User: The target is a transcriptional regulator from the Rhizobium/Agrobacterium group.

Target sequence: MEADKQTVLLAEDDALVQMTLEEIMGDAGFNFVMVVTGQQAVDALEREPERFCALVTDIRMPGKLTGWDAAHRARELKPSLPVIYMTGDSAQEWRAHGVPDSVLLQKPFVPAQLVTALATLLNEAQTHMIHDPT

Starting nanobody, numbered sequentially: QVQLQESGGGLVQAGGSLRLSCKASGILSDRYIVTWYRQAPGKERELVALIINGKYIDTVDSVKGRFTISRDNVQNTVYLEMNNLKPEDTAVYYCNAFDIPSFRSYWGQGTQVTVSS

Predicted starting complex, target first:
């Protein structure tokens, strides 16, 4: 199922932001799965860890689990998974809590910012696999 | 399989211009992310500009207003127009094409740009 390998996991509870993200993903050619809580993001990652090529997550969502928790779990399952955080106000916390080599997008952002972050991280994931021998 | 060939590099004085080309041997679908990167000696490789299907274009702040990326689908080529060049733009410039459907990345071998003061 090659289409499933290029699926972006989107975690966002605001309907207008969801619509924007879906439009960006469709226009850029990514398949996607939309979830609305951190727990749903973690559940999706655990159920199908090889399905997703990237996680794009809001930091604060309903429930106990945050975007920080989802990203941490994602990296436990797939250490090089591209992670993009979206926030209205948490840039300082990103420096302290963000997973390594992640990107922060401050809302409101333009579509090109998200696409650029994805392109950068996807190419870096390929490069790190090549340039990270132990 | 897609192969990429960069061209158009060279030596230029500060304030000058160059146009880099990234020509693909295979068909670049609308779903390719084409990115120019550069790497100066002793520095990490950095993104310079990207384009998807001519619709999403971005450039990093350090070159914004000076560099322009564009795509010619007939020639199967992506260009980087570099104007008002500065010595700090000196680097090897690499073209990358990322095929979104197949999750495959292709790199060119790079072209040297040297900007003298």

Expert: Every structure and effect here is computed rather than measured, with designs compared by how their predicted interfaces score.

User: What does changing the binder's Pro101 to Gly, in CDR3, do?

Expert: The modelled interface is about level with the start. The starting design has no reliable placement on the target, whereas Gly101 makes a backbone hydrogen bond to the target's Gln6. Removing proline frees the backbone, but the bond brings no clear gain, so the start remains the working design.

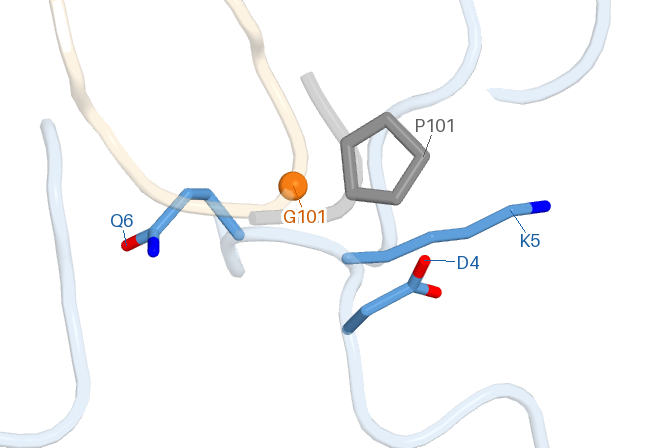
Pro101 to Gly near the target's Asp4, Lys5 and Gln6, with the old side chain gray, the new one orange and target residues blue. Each close-up shows one of several predicted models, with close polar atoms joined by dashes; the description keeps to bonds found in a majority of the models.

User: And Ser105 to His, in the same loop?

Expert: The modelled interface deteriorates. A small hydroxyl gives way to a bulkier ring, but neither version docks convincingly, so contacts cannot tell us why. Ser105 stays.

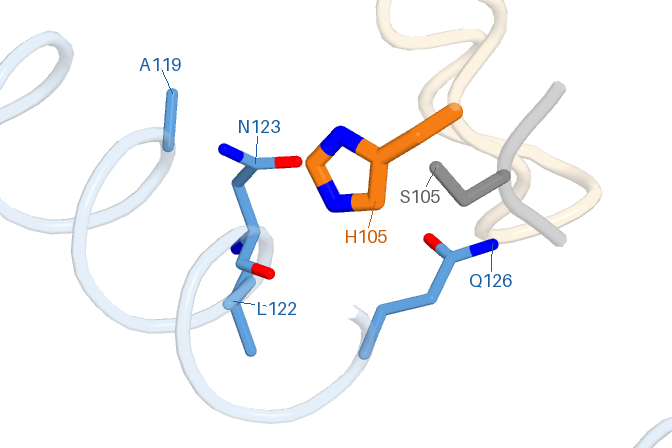
Ser105 to His, with the target's Ala119, Leu122, Asn123 and Gln126.

User: What about Ile100 to Trp, also in CDR3?

Expert: This variant is expected to be a weaker binder and is dropped. Tryptophan needs much more room than isoleucine, though with both placements uncertain, crowding is only a guess.

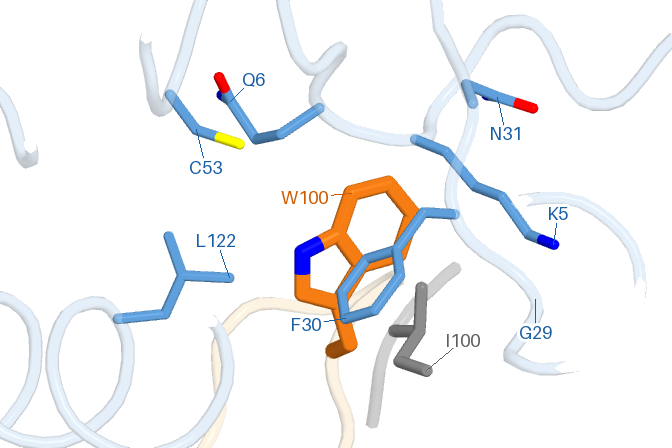
Ile100 to Trp, with target residues including Gln6, Gly29, Phe30 and Leu122.

User: How does Arg31 to Ser, in CDR1, fare?

Expert: The score hardly moves. Removing the long, positively charged side chain leaves the binding position just as unresolved, and the working design is unchanged.

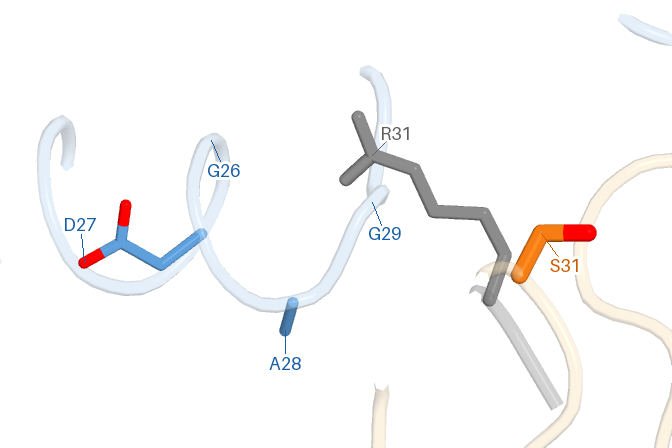
Arg31 to Ser beside the target's Gly26, Asp27, Ala28 and Gly29.

User: What happens with Phe98 to Val, in CDR3?

Expert: It is inferior by the score, so Phe98 remains. Valine offers less hydrophobic surface than the aromatic ring, which may matter, but there is no dependable pose in which to identify a lost contact.

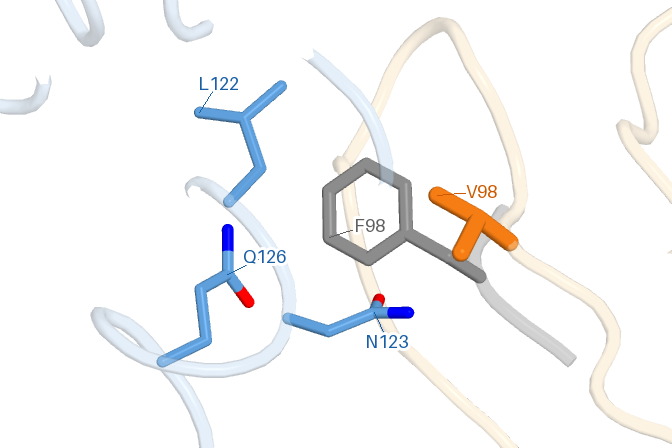
Phe98 to Val, with the target's Leu122, Asn123 and Gln126.

User: And Asn96 to Gln, at the base of CDR3?

Expert: The prediction is for a weaker binder, and Asn96 is retained. The edit keeps the amide and extends it by one carbon. Reach may therefore matter here, although neither model is settled enough to show it.

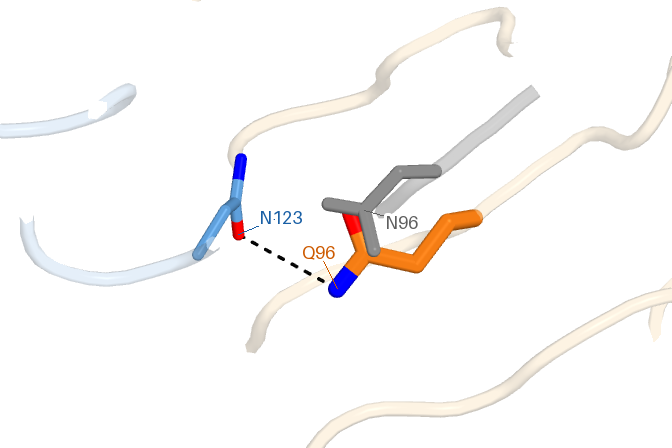
Asn96 to Gln near the target's Asn123.

User: What does Ser102 to Thr do in CDR3?

Expert: The variant scores much like the working design and is not adopted. Threonine keeps the hydroxyl and adds a methyl group. Where the serine had no clear placement, Thr102 only grazes the target's Gln6.

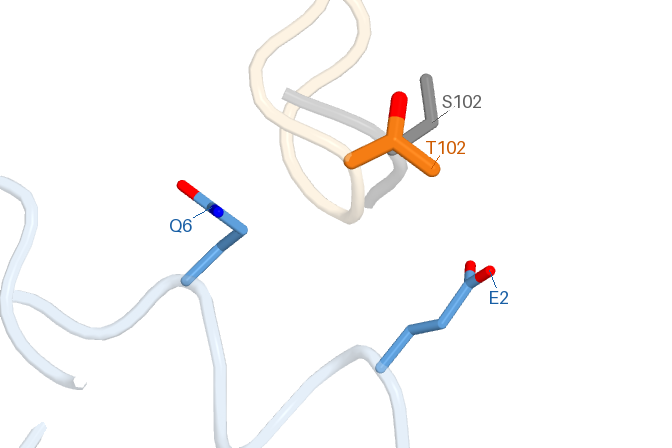
Ser102 to Thr, with the target's Glu2 and Gln6.

User: What about Arg31 to Lys?

Expert: The modelled interface improves, and this becomes the working design. With arginine the complex was unresolved; now Lys31 hydrogen bonds to the backbone of the target's Asp27 and rests against Gly29, where a helix runs into a loop. Arginine is also positive and serine made no difference, so lysine's particular reach and compact amine probably suit this backbone site.

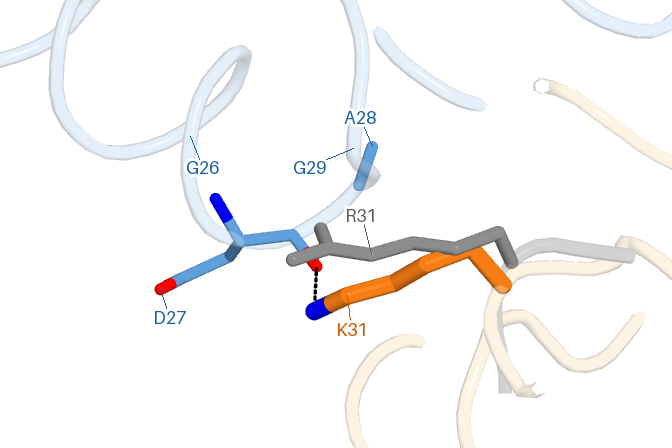
Arg31 to Lys beside the target's Gly26, Asp27, Ala28 and Gly29.

User: What if Lys31 to Arg is combined with Phe103 to Asn, in CDR3?

Expert: Together they are inferior by the score, and the working design keeps Lys31 and Phe103. The docking becomes uncertain again. Lys31 had held the target's Asp27 and Gly29, while Phe103 lay against Gln6, Cys53 and Leu122 and made a backbone hydrogen bond to Gln126. Polar asparagine may suit that partly hydrophobic patch poorly, but restoring arginine could explain the decline by itself.

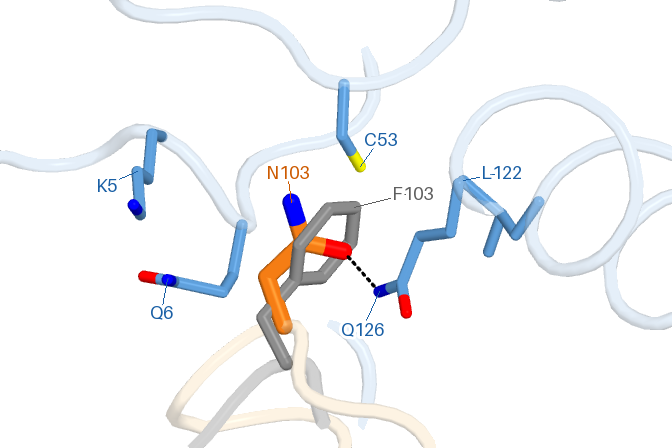
Phe103 to Asn, with the target's Lys5, Gln6, Cys53, Leu122 and Gln126.

User: How does Ile33 to Val, in CDR1, compare?

Expert: The modelled interface is essentially no better or worse, so Ile33 stays. Both residues touch Ala119 on the target's C-terminal helix, which suggests that isoleucine's extra carbon adds little. Elsewhere, the binder's Trp107 gains contact with Thr127, while its Ile52, Asn53 and Tyr56 lose contacts with the target's Asp27 and Ala28.

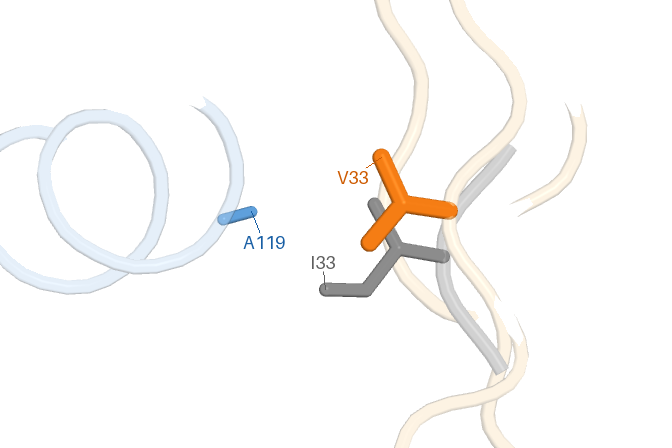
Ile33 to Val next to the target's Ala119.

User: And Pro101 to Arg?

Expert: A weaker binder is expected, and the edit is discarded. Proline only brushes the target's Gln6, whereas Arg101 bonds to it through the backbone, as glycine did. The binder's Phe98 gains contact with Asn123, but its Asn53 loses a hydrogen bond to the backbone of Ala28. That loss may contribute, though the contacts give no clear explanation.

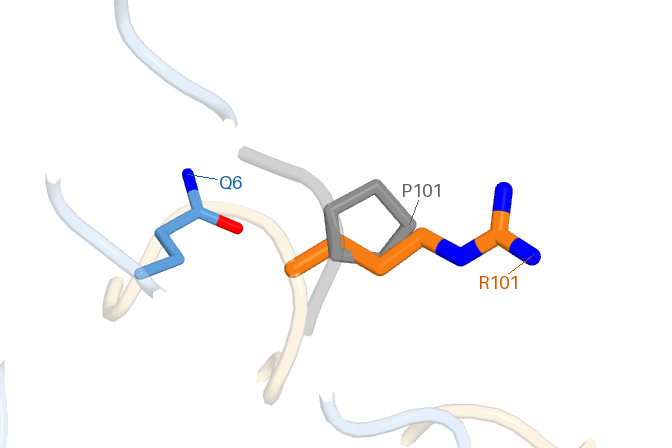
Pro101 to Arg next to the target's Gln6.

User: What does Ile33 to Leu do?

Expert: The modelled interface improves greatly, making this the working design. Isoleucine touched only the target's Ala119; leucine also reaches Thr120 and Asn123. It branches farther from the backbone than isoleucine or valine, which plausibly fits this helix face better.

The whole binder also shifts. Its Ile52 moves from the target's Ala28 to Thr116, Tyr56 gains Ala112, and Lys31 gains Ala28. Hydrogen bonds from the binder's Tyr37 to Asn123 and from its Asn53 to the Asp27 backbone disappear. The benefit may thus come from the new seating as well as the local fit.

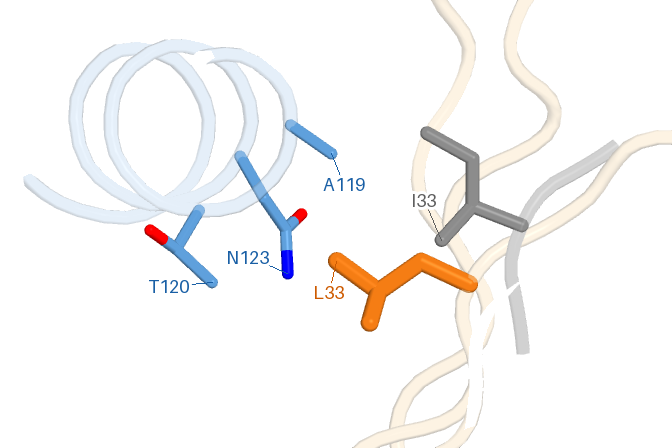
Ile33 to Leu, with the target's Ala119, Thr120 and Asn123.

User: What about Tyr56 to Ser, in CDR2?

Expert: This is expected to be a far weaker binder, so Tyr56 is kept. The tyrosine lies against the target's Ala112 and Val115, and with serine the binder no longer finds a reliable position. Serine retains a hydroxyl but lacks the ring and its reach, suggesting that broad coverage of these hydrophobic residues anchors the interface.

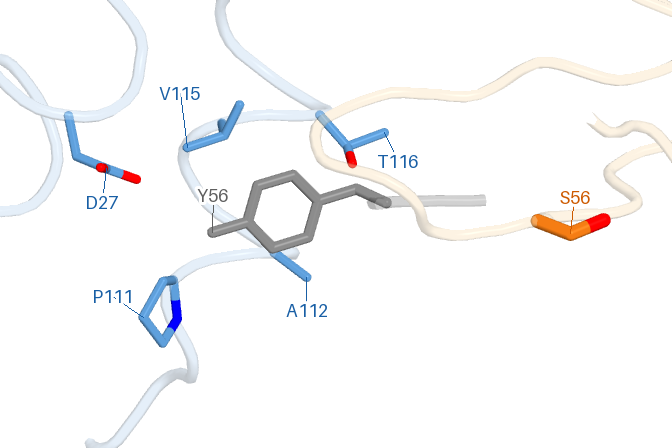
Tyr56 to Ser, with the variant laid onto the earlier design's pose near the target's Asp27, Ala112, Val115 and Thr116.

User: And Leu33 to Met?

Expert: By the score it is superior, and Met33 enters the working design. Methionine keeps the contacts with the target's Ala119 and Asn123 but gives up Thr120, while the backbone of the binder's Pro101 gains a hydrogen bond to the target's Asn31. Like leucine, methionine has no branch next to the backbone, and its flexibility may let the neighboring loops settle better.

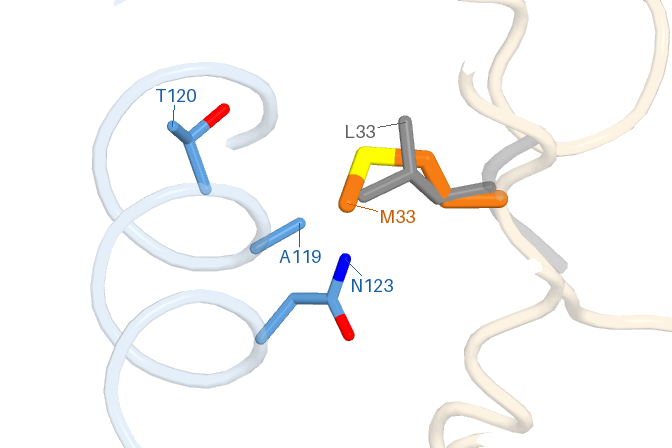
Leu33 to Met, with the target's Ala119, Thr120 and Asn123.

User: What does Thr35 to Tyr, in CDR1, do?

Expert: The modelled interface deteriorates, so Thr35 stays. Threonine scarcely meets the target's Asn123, whereas tyrosine presses against Thr120 and hydrogen bonds to both its side chain and its backbone. The binder's Met33 trades Asn123 for Thr116, and Phe98 and Ile100 gain Ala119. However, Lys31 loses Gly29, and the binder's Asn53 loses its bond to the Ala28 backbone. The large ring may disturb the overall fit more than its own bonds repay.

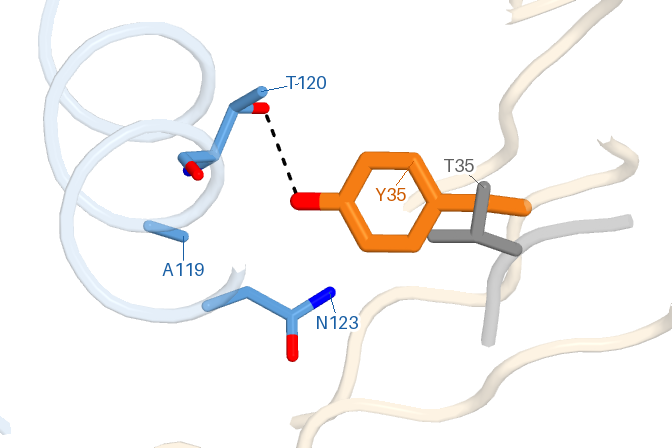
Thr35 to Tyr, with the target's Ala119, Thr120 and Asn123.

User: What about Ile52 to Tyr, in CDR2, together with Phe103 to Leu?

Expert: The pair is expected to give a stronger binder, and both edits are carried forward. Tyr52 covers the target's Val115 and Thr116 as isoleucine did, now with an aromatic face. Leu103 keeps phenylalanine's contacts with Gln6 and Phe30, gives up Cys53 and Leu122, and makes a backbone hydrogen bond to Gln126.

Elsewhere, the binder's Met33 trades Asn123 for Thr116 and Thr120, and its Tyr37 gains a hydrogen bond to Glu124. The Lys31 contact with Gly29 and the Asn53 bond to Ala28 are lost. Those same losses accompanied Thr35 to Tyr, so they alone do not decide an outcome. Neither edit appears alone, so the credit cannot be divided.

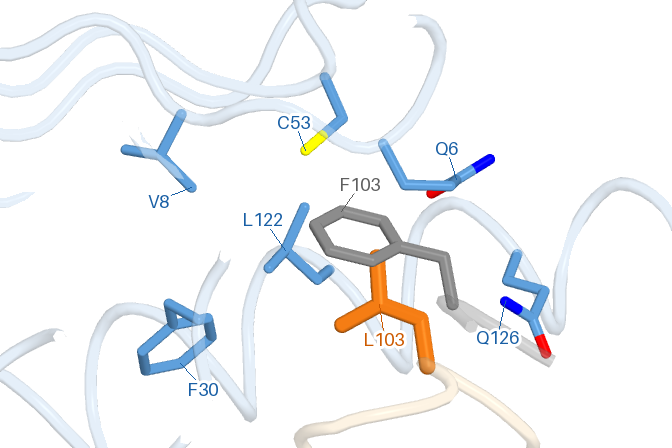
Phe103 to Leu, with target residues including Gln6, Phe30, Cys53, Leu122 and Gln126.

User: Which design is best overall?

Expert: That last variant, which differs from the start by Arg31 to Lys, Ile33 to Met, Ile52 to Tyr and Phe103 to Leu. It is far superior by the score, and its interface is predicted with confidence.

Final sequence: QVQLQESGGGLVQAGGSLRLSCKASGILSDKYMVTWYRQAPGKERELVALIYNGKYIDTVDSVKGRFTISRDNVQNTVYLEMNNLKPEDTAVYYCNAFDIPSLRSYWGQGTQVTVSS

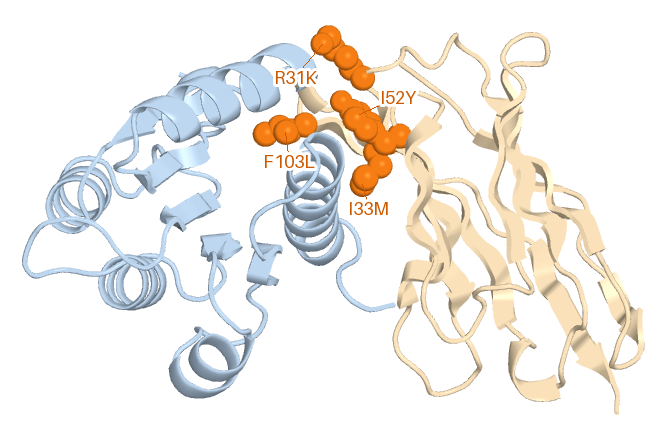
The final complex, with the target pale blue, the binder pale orange and side chains that differ from the start as orange spheres.

User: What does this target want from a binder?

Expert: The predictions favor hydrophobic coverage of the target's helix from Ala112 to Thr127. Binder position 33 does best with methionine, followed by leucine, over Ala119 and Thr120. Position 56 appears to need a large side chain such as tyrosine near Ala112, with Leu50 and Tyr52 alongside at Thr116. In CDR3, Phe98 lies on Ala119, Leu122 and Asn123, while Ile100 and Leu103 reach the target's Phe30. Leu103 and Tyr52 are supported only as a pair.

Polar contacts complete the modelled interface. Lysine is favored at 31 for the target's Asp27 backbone. The binder's Asn96 and Ser105 both hydrogen bond to Asn123, which may be why longer or bulkier replacements fare poorly. From the framework, Tyr37 bonds to Glu124 and Trp107 rests on Thr127.

The predictions disfavor shrinking Tyr56 or Phe98, enlarging Thr35 to tyrosine or Ile100 to tryptophan, and placing arginine at 101. They favor side chains that fit the helix face without unsettling their neighbors, and an added hydrogen bond does not by itself signal a better design.